The target was a nucleotidyl transferase domain-containing protein.

Target sequence: MCDVVKAVILAGGKGTRLRPLTYAIPKPLLPINERPMLEHILLYLKKYGVTEVFMTIGYLGYQIKSYFGDGTDLGIRIKYVEEKKPLGTAGCLNLIKDELDDTFILIGGDNLTTLDLDKFVEFHKKSKGVGTVALFKYEEKLEYGIYELNDDSSVKGFLEKPISAHLAGTMIFALEPGIFEFIPENKEHSVINLTDDIIPRVLKSDKKFSGYAFGDYWVDIGRLSDYESAHSHQYFK

Starting minibinder sequence: MTDKEILFKFIVIRARKFASRSPGIKLKVFKEGDKKYAIFDIDGKKYEFVLSKESSFDQLAKDFNFVISEVLKR

In silico complex, binder last:
Amino acid sequence: MCDVVKAVILAGGKGTRLRPLTYAIPKPLLPINERPMLEHILLYLKKYGVTEVFMTIGYLGYQIKSYFGDGTDLGIRIKYVEEKKPLGTAGCLNLIKDELDDTFILIGGDNLTTLDLDKFVEFHKKSKGVGTVALFKYEEKLEYGIYELNDDSSVKGFLEKPISAHLAGTMIFALEPGIFEFIPENKEHSVINLTDDIIPRVLKSDKKFSGYAFGDYWVDIGRLSDYESAHSHQYFK
Amino acid sequence: MTDKEILFKFIVIRARKFASRSPGIKLKVFKEGDKKYAIFDIDGKKYEFVLSKESSFDQLAKDFNFVISEVLKR
Repeated sequence: MCDVVKAVILAGGKGTRLRPLTYAIPKPLLPINERPMLEHILLYLKKYGVTEVFMTIGYLGYQIKSYFGDGTDLGIRIKYVEEKKPLGTAGCLNLIKDELDDTFILIGGDNLTTLDLDKFVEFHKKSKGVGTVALFKYEEKLEYGIYELNDDSSVKGFLEKPISAHLAGTMIFALEPGIFEFIPENKEHSVINLTDDIIPRVLKSDKKFSGYAFGDYWVDIGRLSDYESAHSHQYFK
Repeated sequence: MTDKEILFKFIVIRARKFASRSPGIKLKVFKEGDKKYAIFDIDGKKYEFVLSKESSFDQLAKDFNFVISEVLKR
């Protein structure tokens, strides 16, 4: 069991790619089998010893609050962080930075995974950085032969239908309170994102930001096809 | 699953949560032929939701938003 007891769940998105469903249903409450998607994420976090969750909410957030309440039904303490306007994945953390005084998990409210959180946190702690992102391994087989040319247009190499491997960024992070050194104060109309705004600042500093590659199940529910595929996965049955 | 089937499942899940927390809210869910019914009883007043080939996603969503507002006023 990892010794991380706090997590932040980003549940404020409008889910525009799932419209018209998300006009009526907040995306984190879309049912996967007999449970809301966000409930699956909460149970996942509880499985690994998380006892306190901060949920950022915005669009249709009152429905999320009314469904989960204070988390007593799930055995998790839930505190809600209301974004009156979008602040970004890092900007929203400023609202609760005084509560985040030790290593914590940040996870998107649409990220379903079987990532081994104990191994992830152990890796993060060994890296001694201010943050670690979980990176999903996936492979795609190209359908064509791929040629490489020299500058003079002669053939340098050829691969028949090669497998292309990738490390896809998830919205799953282990973060230290030291990350807040890099997050500026929220300003009127500012949106501060962890990936675009903060990670580059860390990389320019003497602090470390790491990536943990994993091959277990992961999906970010962005489209109806993603949603449909999650129903077939045995973990959620 | 179609959009209206997903919405109907959401309505049932939400209604069960409300009923579990409030003795004044009851839910009856049943199937009759090709149709599925969810009936909310909120302090004796009944609200009916029907999933069928003829039912409309927009109408289900509209009716549910109204019922949610009535529950939250309590």

All structures and outcomes described here were computed, not measured in experiments.

The first mutant changed binder arginine 21 to tyrosine. In helix 1, the arginine had hydrogen-bonded to the backbone of target Ser66 and Tyr67 and formed a salt bridge with Asp73. The calculation disfavored the substitution relative to the starting design, which remained the baseline. Tyrosine kept only the bond to Ser66, so the missing charge pair and backbone bond were the likely cost.

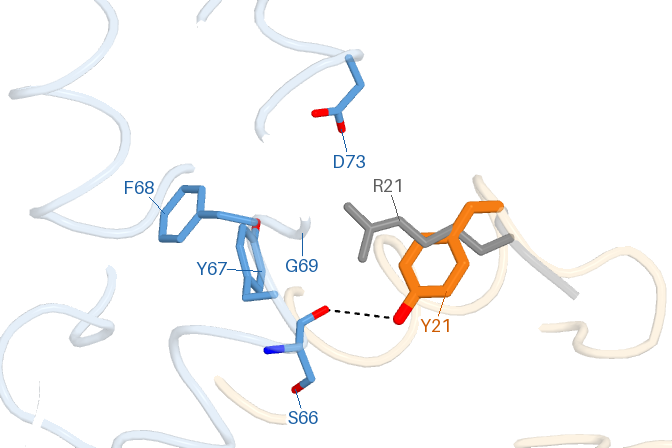
Arginine 21 to tyrosine near target Ser66, Tyr67 and Asp73, with the old side chain gray, the new one orange and target residues blue. In every panel, a dashed line is a polar contact in that particular model; the text follows the consensus of the predictions, so the two can differ.

Binder lysine 9 to proline replaced a helix 1 residue that lay against target Pro31, bonded to the Asn33 backbone and paired with Glu34. The predicted loss was large. Proline only grazed Pro31 and made neither polar interaction; lacking a backbone NH, it may also have disturbed the helix.

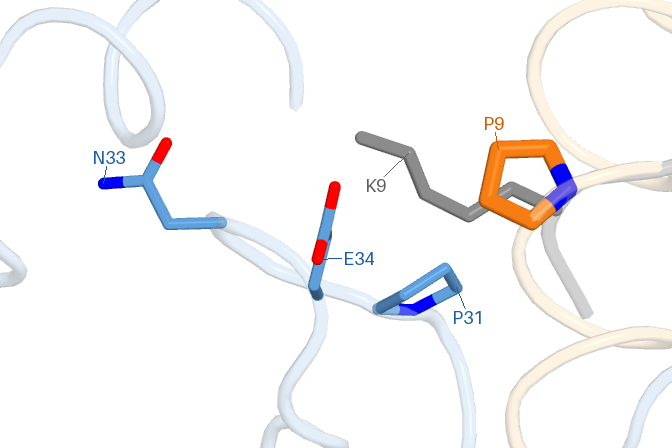
Lysine 9 to proline beside target Pro31, Asn33 and Glu34.

A turn further along, binder isoleucine 13 was changed to phenylalanine. The isoleucine had nestled among target Pro31, Glu34, Pro36 and Tyr67. This mutant scored below the baseline. The ring reached the same residues, but binder Met1, Ile6 and Lys9 lost touch with target His231, Tyr227 and Pro31, respectively, suggesting that the added bulk displaced the helix.

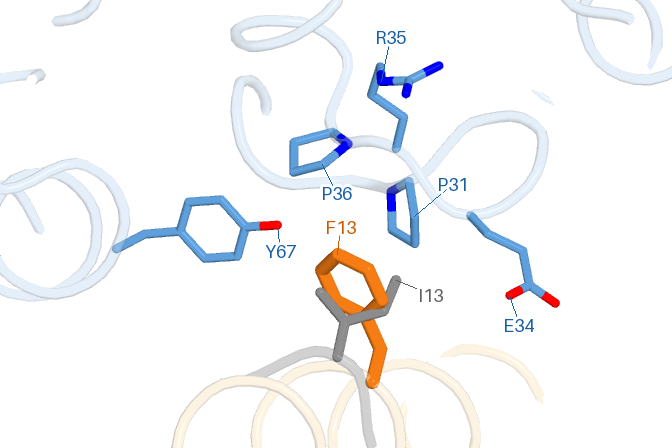
Isoleucine 13 to phenylalanine among target Pro31, Glu34, Pro36 and Tyr67.

In helix 2, binder phenylalanine 57 to histidine altered the ring covering target Pro20, Leu21 and Ala24. The result was a predicted loss. Histidine retained only Pro20, and its smaller, more polar ring probably suited this hydrophobic patch less well.

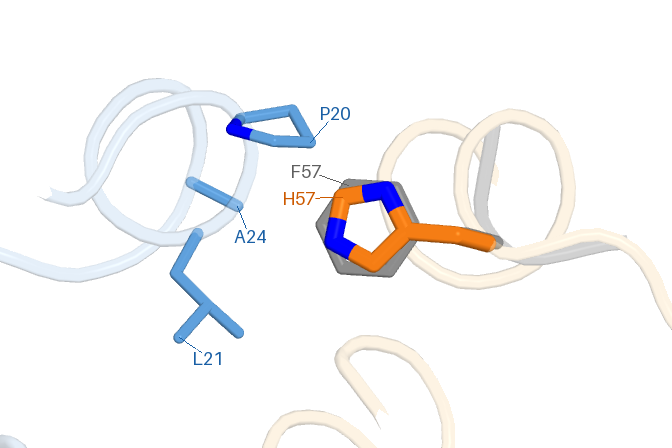
Phenylalanine 57 to histidine against target Pro20, Leu21 and Ala24.

Binder isoleucine 6 to leucine rearranged a helix 1 side chain that touched target Leu21 and Tyr227. It was strongly disfavored by the calculation. The complex could not be modelled reliably, leaving no contacts to interpret. Since the two residues are isomers, shape presumably mattered here beyond hydrophobicity alone.

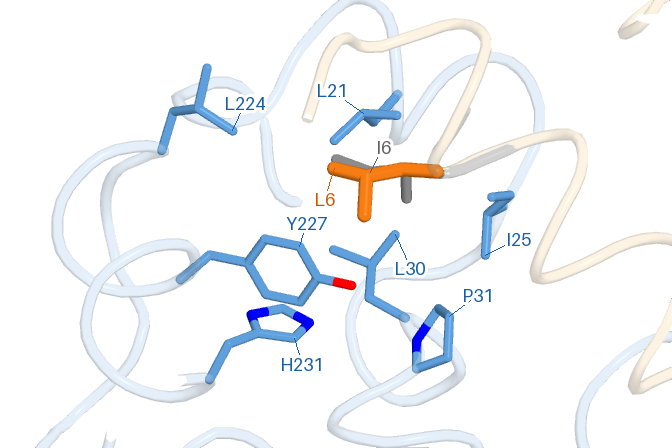
Isoleucine 6 to leucine near target Leu21, Pro31 and Tyr227.

Binder leucine 72, which rested against target Tyr62 from helix 2, was changed to methionine. The mutant scored level with the baseline and was not kept. Methionine touched target Ser66 instead, apparently an even trade.

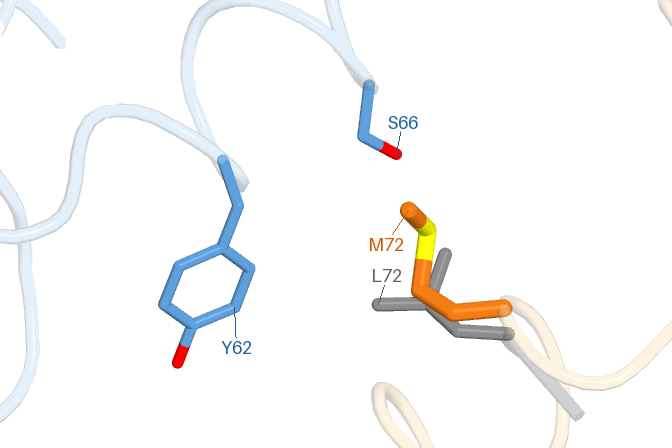
Leucine 72 to methionine with target Tyr62 and Ser66.

Binder phenylalanine 64 to leucine changed a helix 2 residue with no persistent target contact. The calculation favored it, and this mutant became the baseline. Leucine had no stable target partner either, but binder Asp3 now met target Pro20, and binder Lys9 lay against target Asn33. The benefit was probably indirect, perhaps through how the binder's helices settled together.

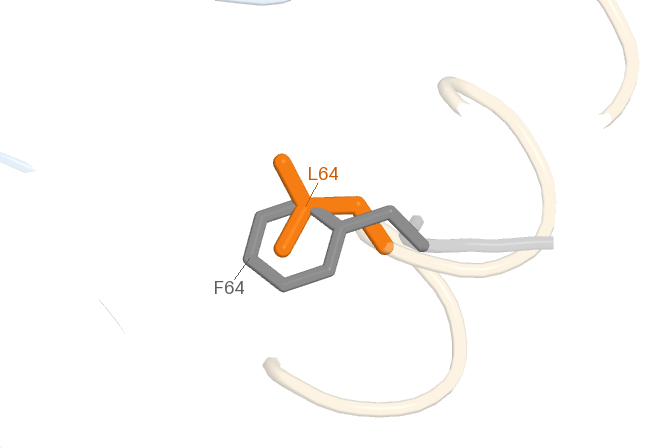
Phenylalanine 64 to leucine, with no target residue close enough to be drawn.

On that background, binder isoleucine 13 to histidine replaced the side chain contacting target Pro31, Glu34, Pro36 and Tyr67. The mutant scored far below the baseline. Histidine lost Pro36 and Tyr67, while binder Lys9 came away from target Pro31 and Asn33. A polar ring seemed a poor match for this largely nonpolar site.

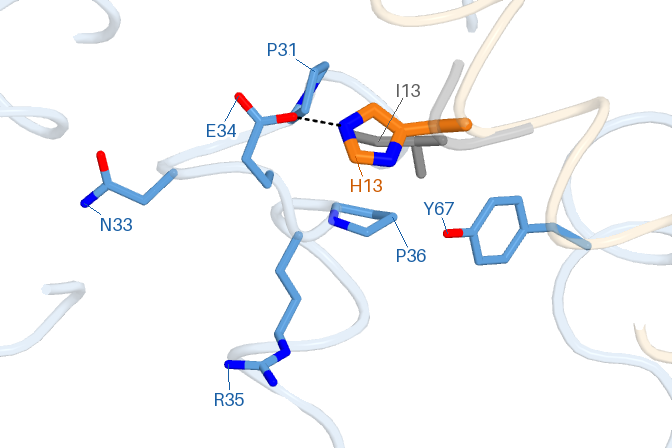
Isoleucine 13 to histidine among target Pro31, Glu34, Pro36 and Tyr67.

Binder isoleucine 13 to alanine shortened that same side chain, between the target's Pro31–Pro36 loop and Tyr67, to a methyl group. This gave a large predicted loss, with no dependable placement of the binder. Taken with phenylalanine and histidine, it suggested that the site needed filling by a medium-sized aliphatic residue.

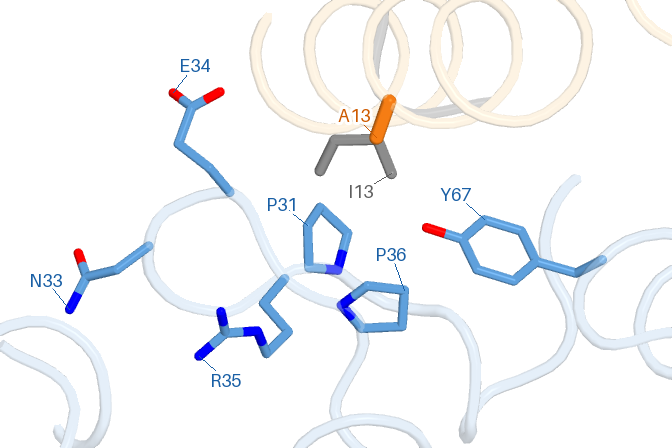
Isoleucine 13 to alanine near target Pro31, Glu34, Pro36 and Tyr67.

Binder arginine 14 to methionine replaced a helix 1 residue that hydrogen-bonded to target Ser66 and leaned on Tyr67. The mutant scored above the baseline and took its place. Methionine gave up the hydrogen bond but kept Tyr67, and binder Leu7, Phe10 and Phe18 gained contacts with target Ala24, Gln63 and Ser66, respectively. In this background, the extra packing apparently outweighed the lost bond.

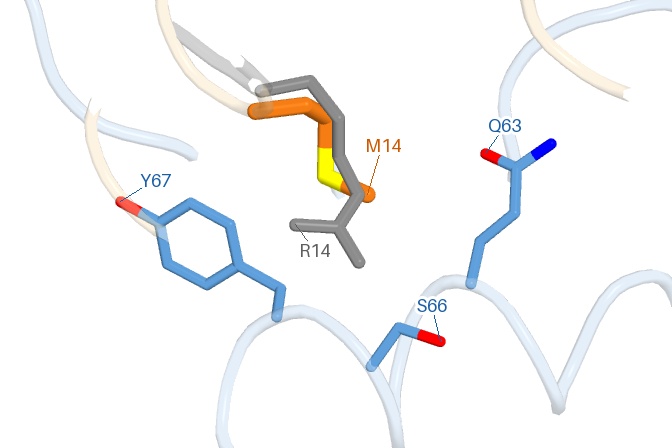
Arginine 14 to methionine beside target Gln63, Ser66 and Tyr67.

In helix 2, binder isoleucine 68, which touched target Tyr62 and Gln63, was changed to arginine. The substitution was disfavored by the calculation. Arginine hydrogen-bonded to Gln63 but left Tyr62, and the contacts just gained by binder Leu7, Phe10 and Phe18 disappeared. A new salt bridge from binder Arg16 to target Glu34 seemingly could not offset the lost packing.

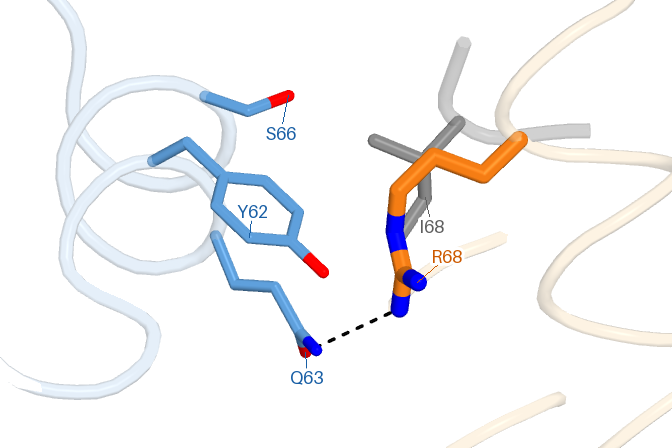
Isoleucine 68 to arginine near target Tyr62, Gln63 and Ser66.

Binder leucine 7 to phenylalanine enlarged a helix 1 residue lying against target Ala24 and Ile25. A large predicted loss followed. The ring touched the same residues, so the contacts did not explain the result, though space there may have been limited.

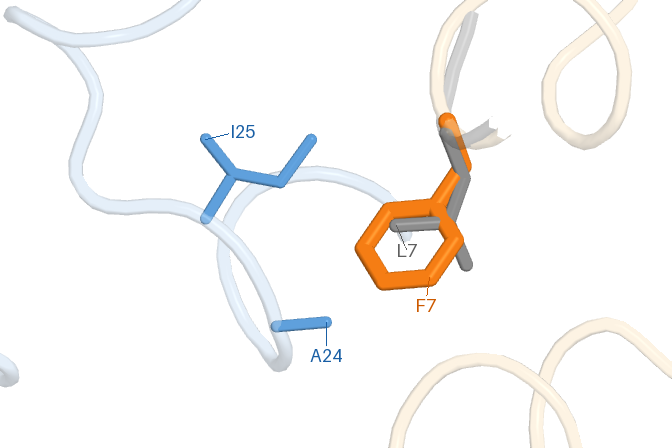
Leucine 7 to phenylalanine against target Ala24 and Ile25.

The next mutant combined four binder substitutions: phenylalanine 10 to alanine, methionine 14 back to arginine, phenylalanine 40 to leucine and valine 71 to methionine. In helix 1, Phe10 had contacted target Ile25, Leu29, Pro31 and Gln63, and Met14 had touched target Tyr67. Binder Phe40 in strand 2 and Val71 in helix 2 had made no lasting target contact. The combination gave a predicted gain and became the baseline.

Binder Ala10 kept only target Pro31, while Arg14 lay against target Tyr67 and hydrogen-bonded to Ser66 and the Gln63 backbone. Binder Leu40 stayed out of the interface, and Met71 just brushed target Ser66. Elsewhere, binder Ile13 reached target Arg35, binder Arg16 paired with target Glu34, and binder Leu64 met target Ile25, although the binder's Asp3, Leu7 and Phe18 gave up contacts. Removing the ring at position 10 may have let the helices seat differently, but no single substitution could be credited.

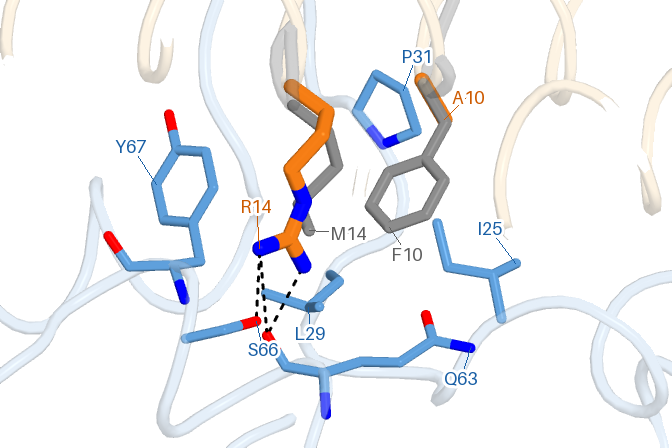
Phenylalanine 10 to alanine and methionine 14 to arginine, with target Ile25, Leu29, Pro31, Gln63, Ser66 and Tyr67.

Another combination changed binder arginine 14 to leucine, lysine 17 to tyrosine, phenylalanine 57 to valine and isoleucine 68 to leucine. Arg14 had engaged target Gln63, Ser66 and Tyr67; Lys17, also in helix 1, had touched target Tyr67 and paired with Asp73. Phe57 had covered target Pro20, Leu21 and Ala24; Ile68 had met target Tyr62 and Gln63. The calculation strongly disfavored this mutant and found no reliable bound arrangement. Losing polar anchors and aromatic bulk together was a plausible cause, but the effects could not be separated.

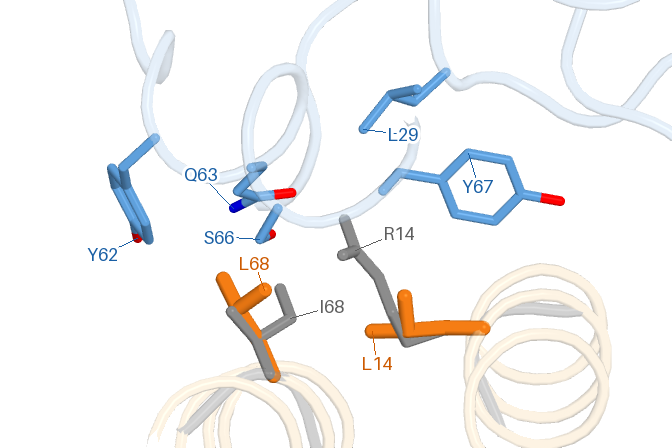
Isoleucine 68 to leucine and arginine 14 to leucine, laid onto the baseline's pose near target Tyr62, Gln63, Ser66 and Tyr67.

Binder isoleucine 68 to tyrosine put a ring at the contact with target Tyr62 and Gln63. It scored below the baseline. Tyrosine kept both partners and added Ser66, but binder Arg14 lost target Ser66 and Tyr67 and bonded to the side chain of Gln63 instead of its backbone. The ring may have crowded the arginine out of position.

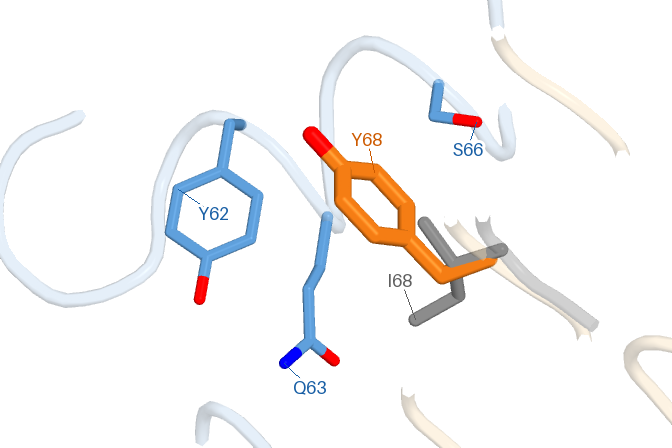
Isoleucine 68 to tyrosine beside target Tyr62, Gln63 and Ser66.

Binder arginine 14 to serine shortened the residue that bonded to target Gln63 and Ser66 and rested on Tyr67. This brought a predicted loss. Serine made neither bond and scarcely reached Tyr67, and new contacts from binder Leu7 and Asn65 did not compensate. Since methionine had served here earlier, lost reach was a likelier cause than lost charge alone.

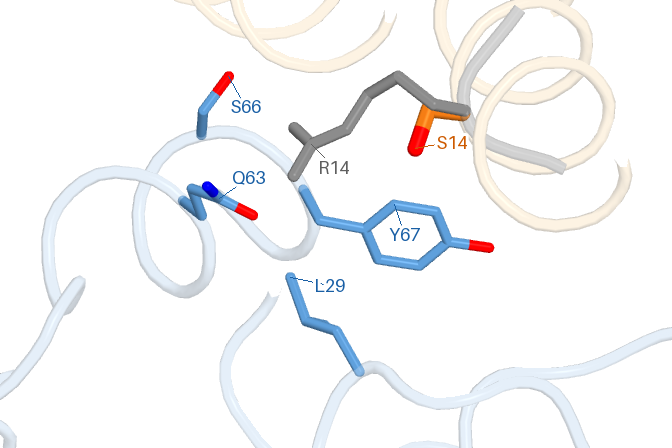
Arginine 14 to serine near target Gln63, Ser66 and Tyr67.

Binder isoleucine 68 to methionine exchanged the branched side chain against target Tyr62 and Gln63 for a linear one. The mutant scored far below the baseline. Methionine kept both contacts, but binder Arg14 traded its bonds to target Ser66 and the Gln63 backbone for one to the Gln63 side chain. Compact isoleucine may have supported its neighbors better, although the contacts did not explain the size of the loss.

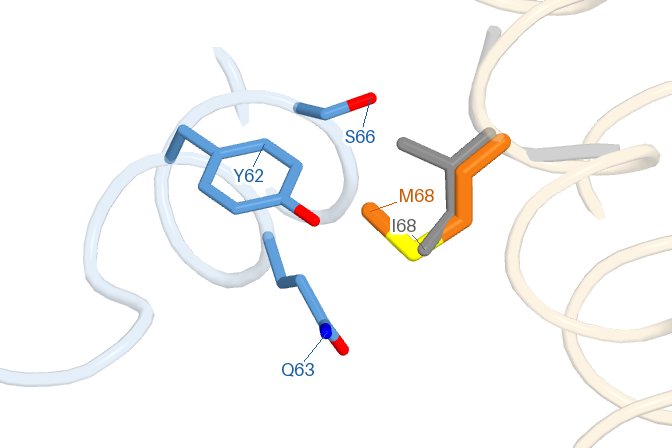
Isoleucine 68 to methionine with target Tyr62, Gln63 and Ser66.

The best design overall carried phenylalanine 10 to alanine, phenylalanine 40 to leucine, phenylalanine 64 to leucine and valine 71 to methionine, with Arg14 restored. It scored far above the starting design, and its interface was predicted with confidence.

Final sequence: MTDKEILFKAIVIRARKFASRSPGIKLKVFKEGDKKYAILDIDGKKYEFVLSKESSFDQLAKDLNFVISEMLKR

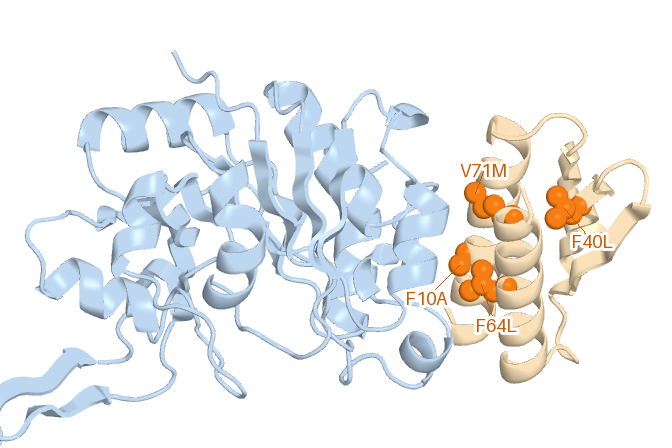
The whole final complex, with the target pale blue, the binder pale orange and side chains that differ from the start as orange spheres.

Against this target, the predictions favored closely fitted hydrophobic side chains on the binder: Ile6 against target Leu21 and Tyr227, Leu7 against target Ala24, Ile13 between the target's Pro31–Pro36 loop and Tyr67, Phe57 over target Pro20, Leu21 and Ala24, and Ile68 against target Tyr62 and Gln63. Basic binder residues supplied the salt bridges, Lys9 and Arg16 to target Glu34, and Lys17 and Arg21 to target Asp73. Binder position 14 did best with a long side chain reaching target Tyr67, either methionine alongside binder Phe10 or arginine alongside binder Ala10. Leucine was preferred to phenylalanine at binder position 64, whereas Ala10, Leu40 and Met71 were supported only as part of a group. The binder changes to avoid, by these calculations, were proline at 9, rings at 7, 13, 21 or 68, very short side chains at 13 or 14, histidine at 57, arginine at 68, and even such mild-looking swaps as leucine at 6 or methionine at 68.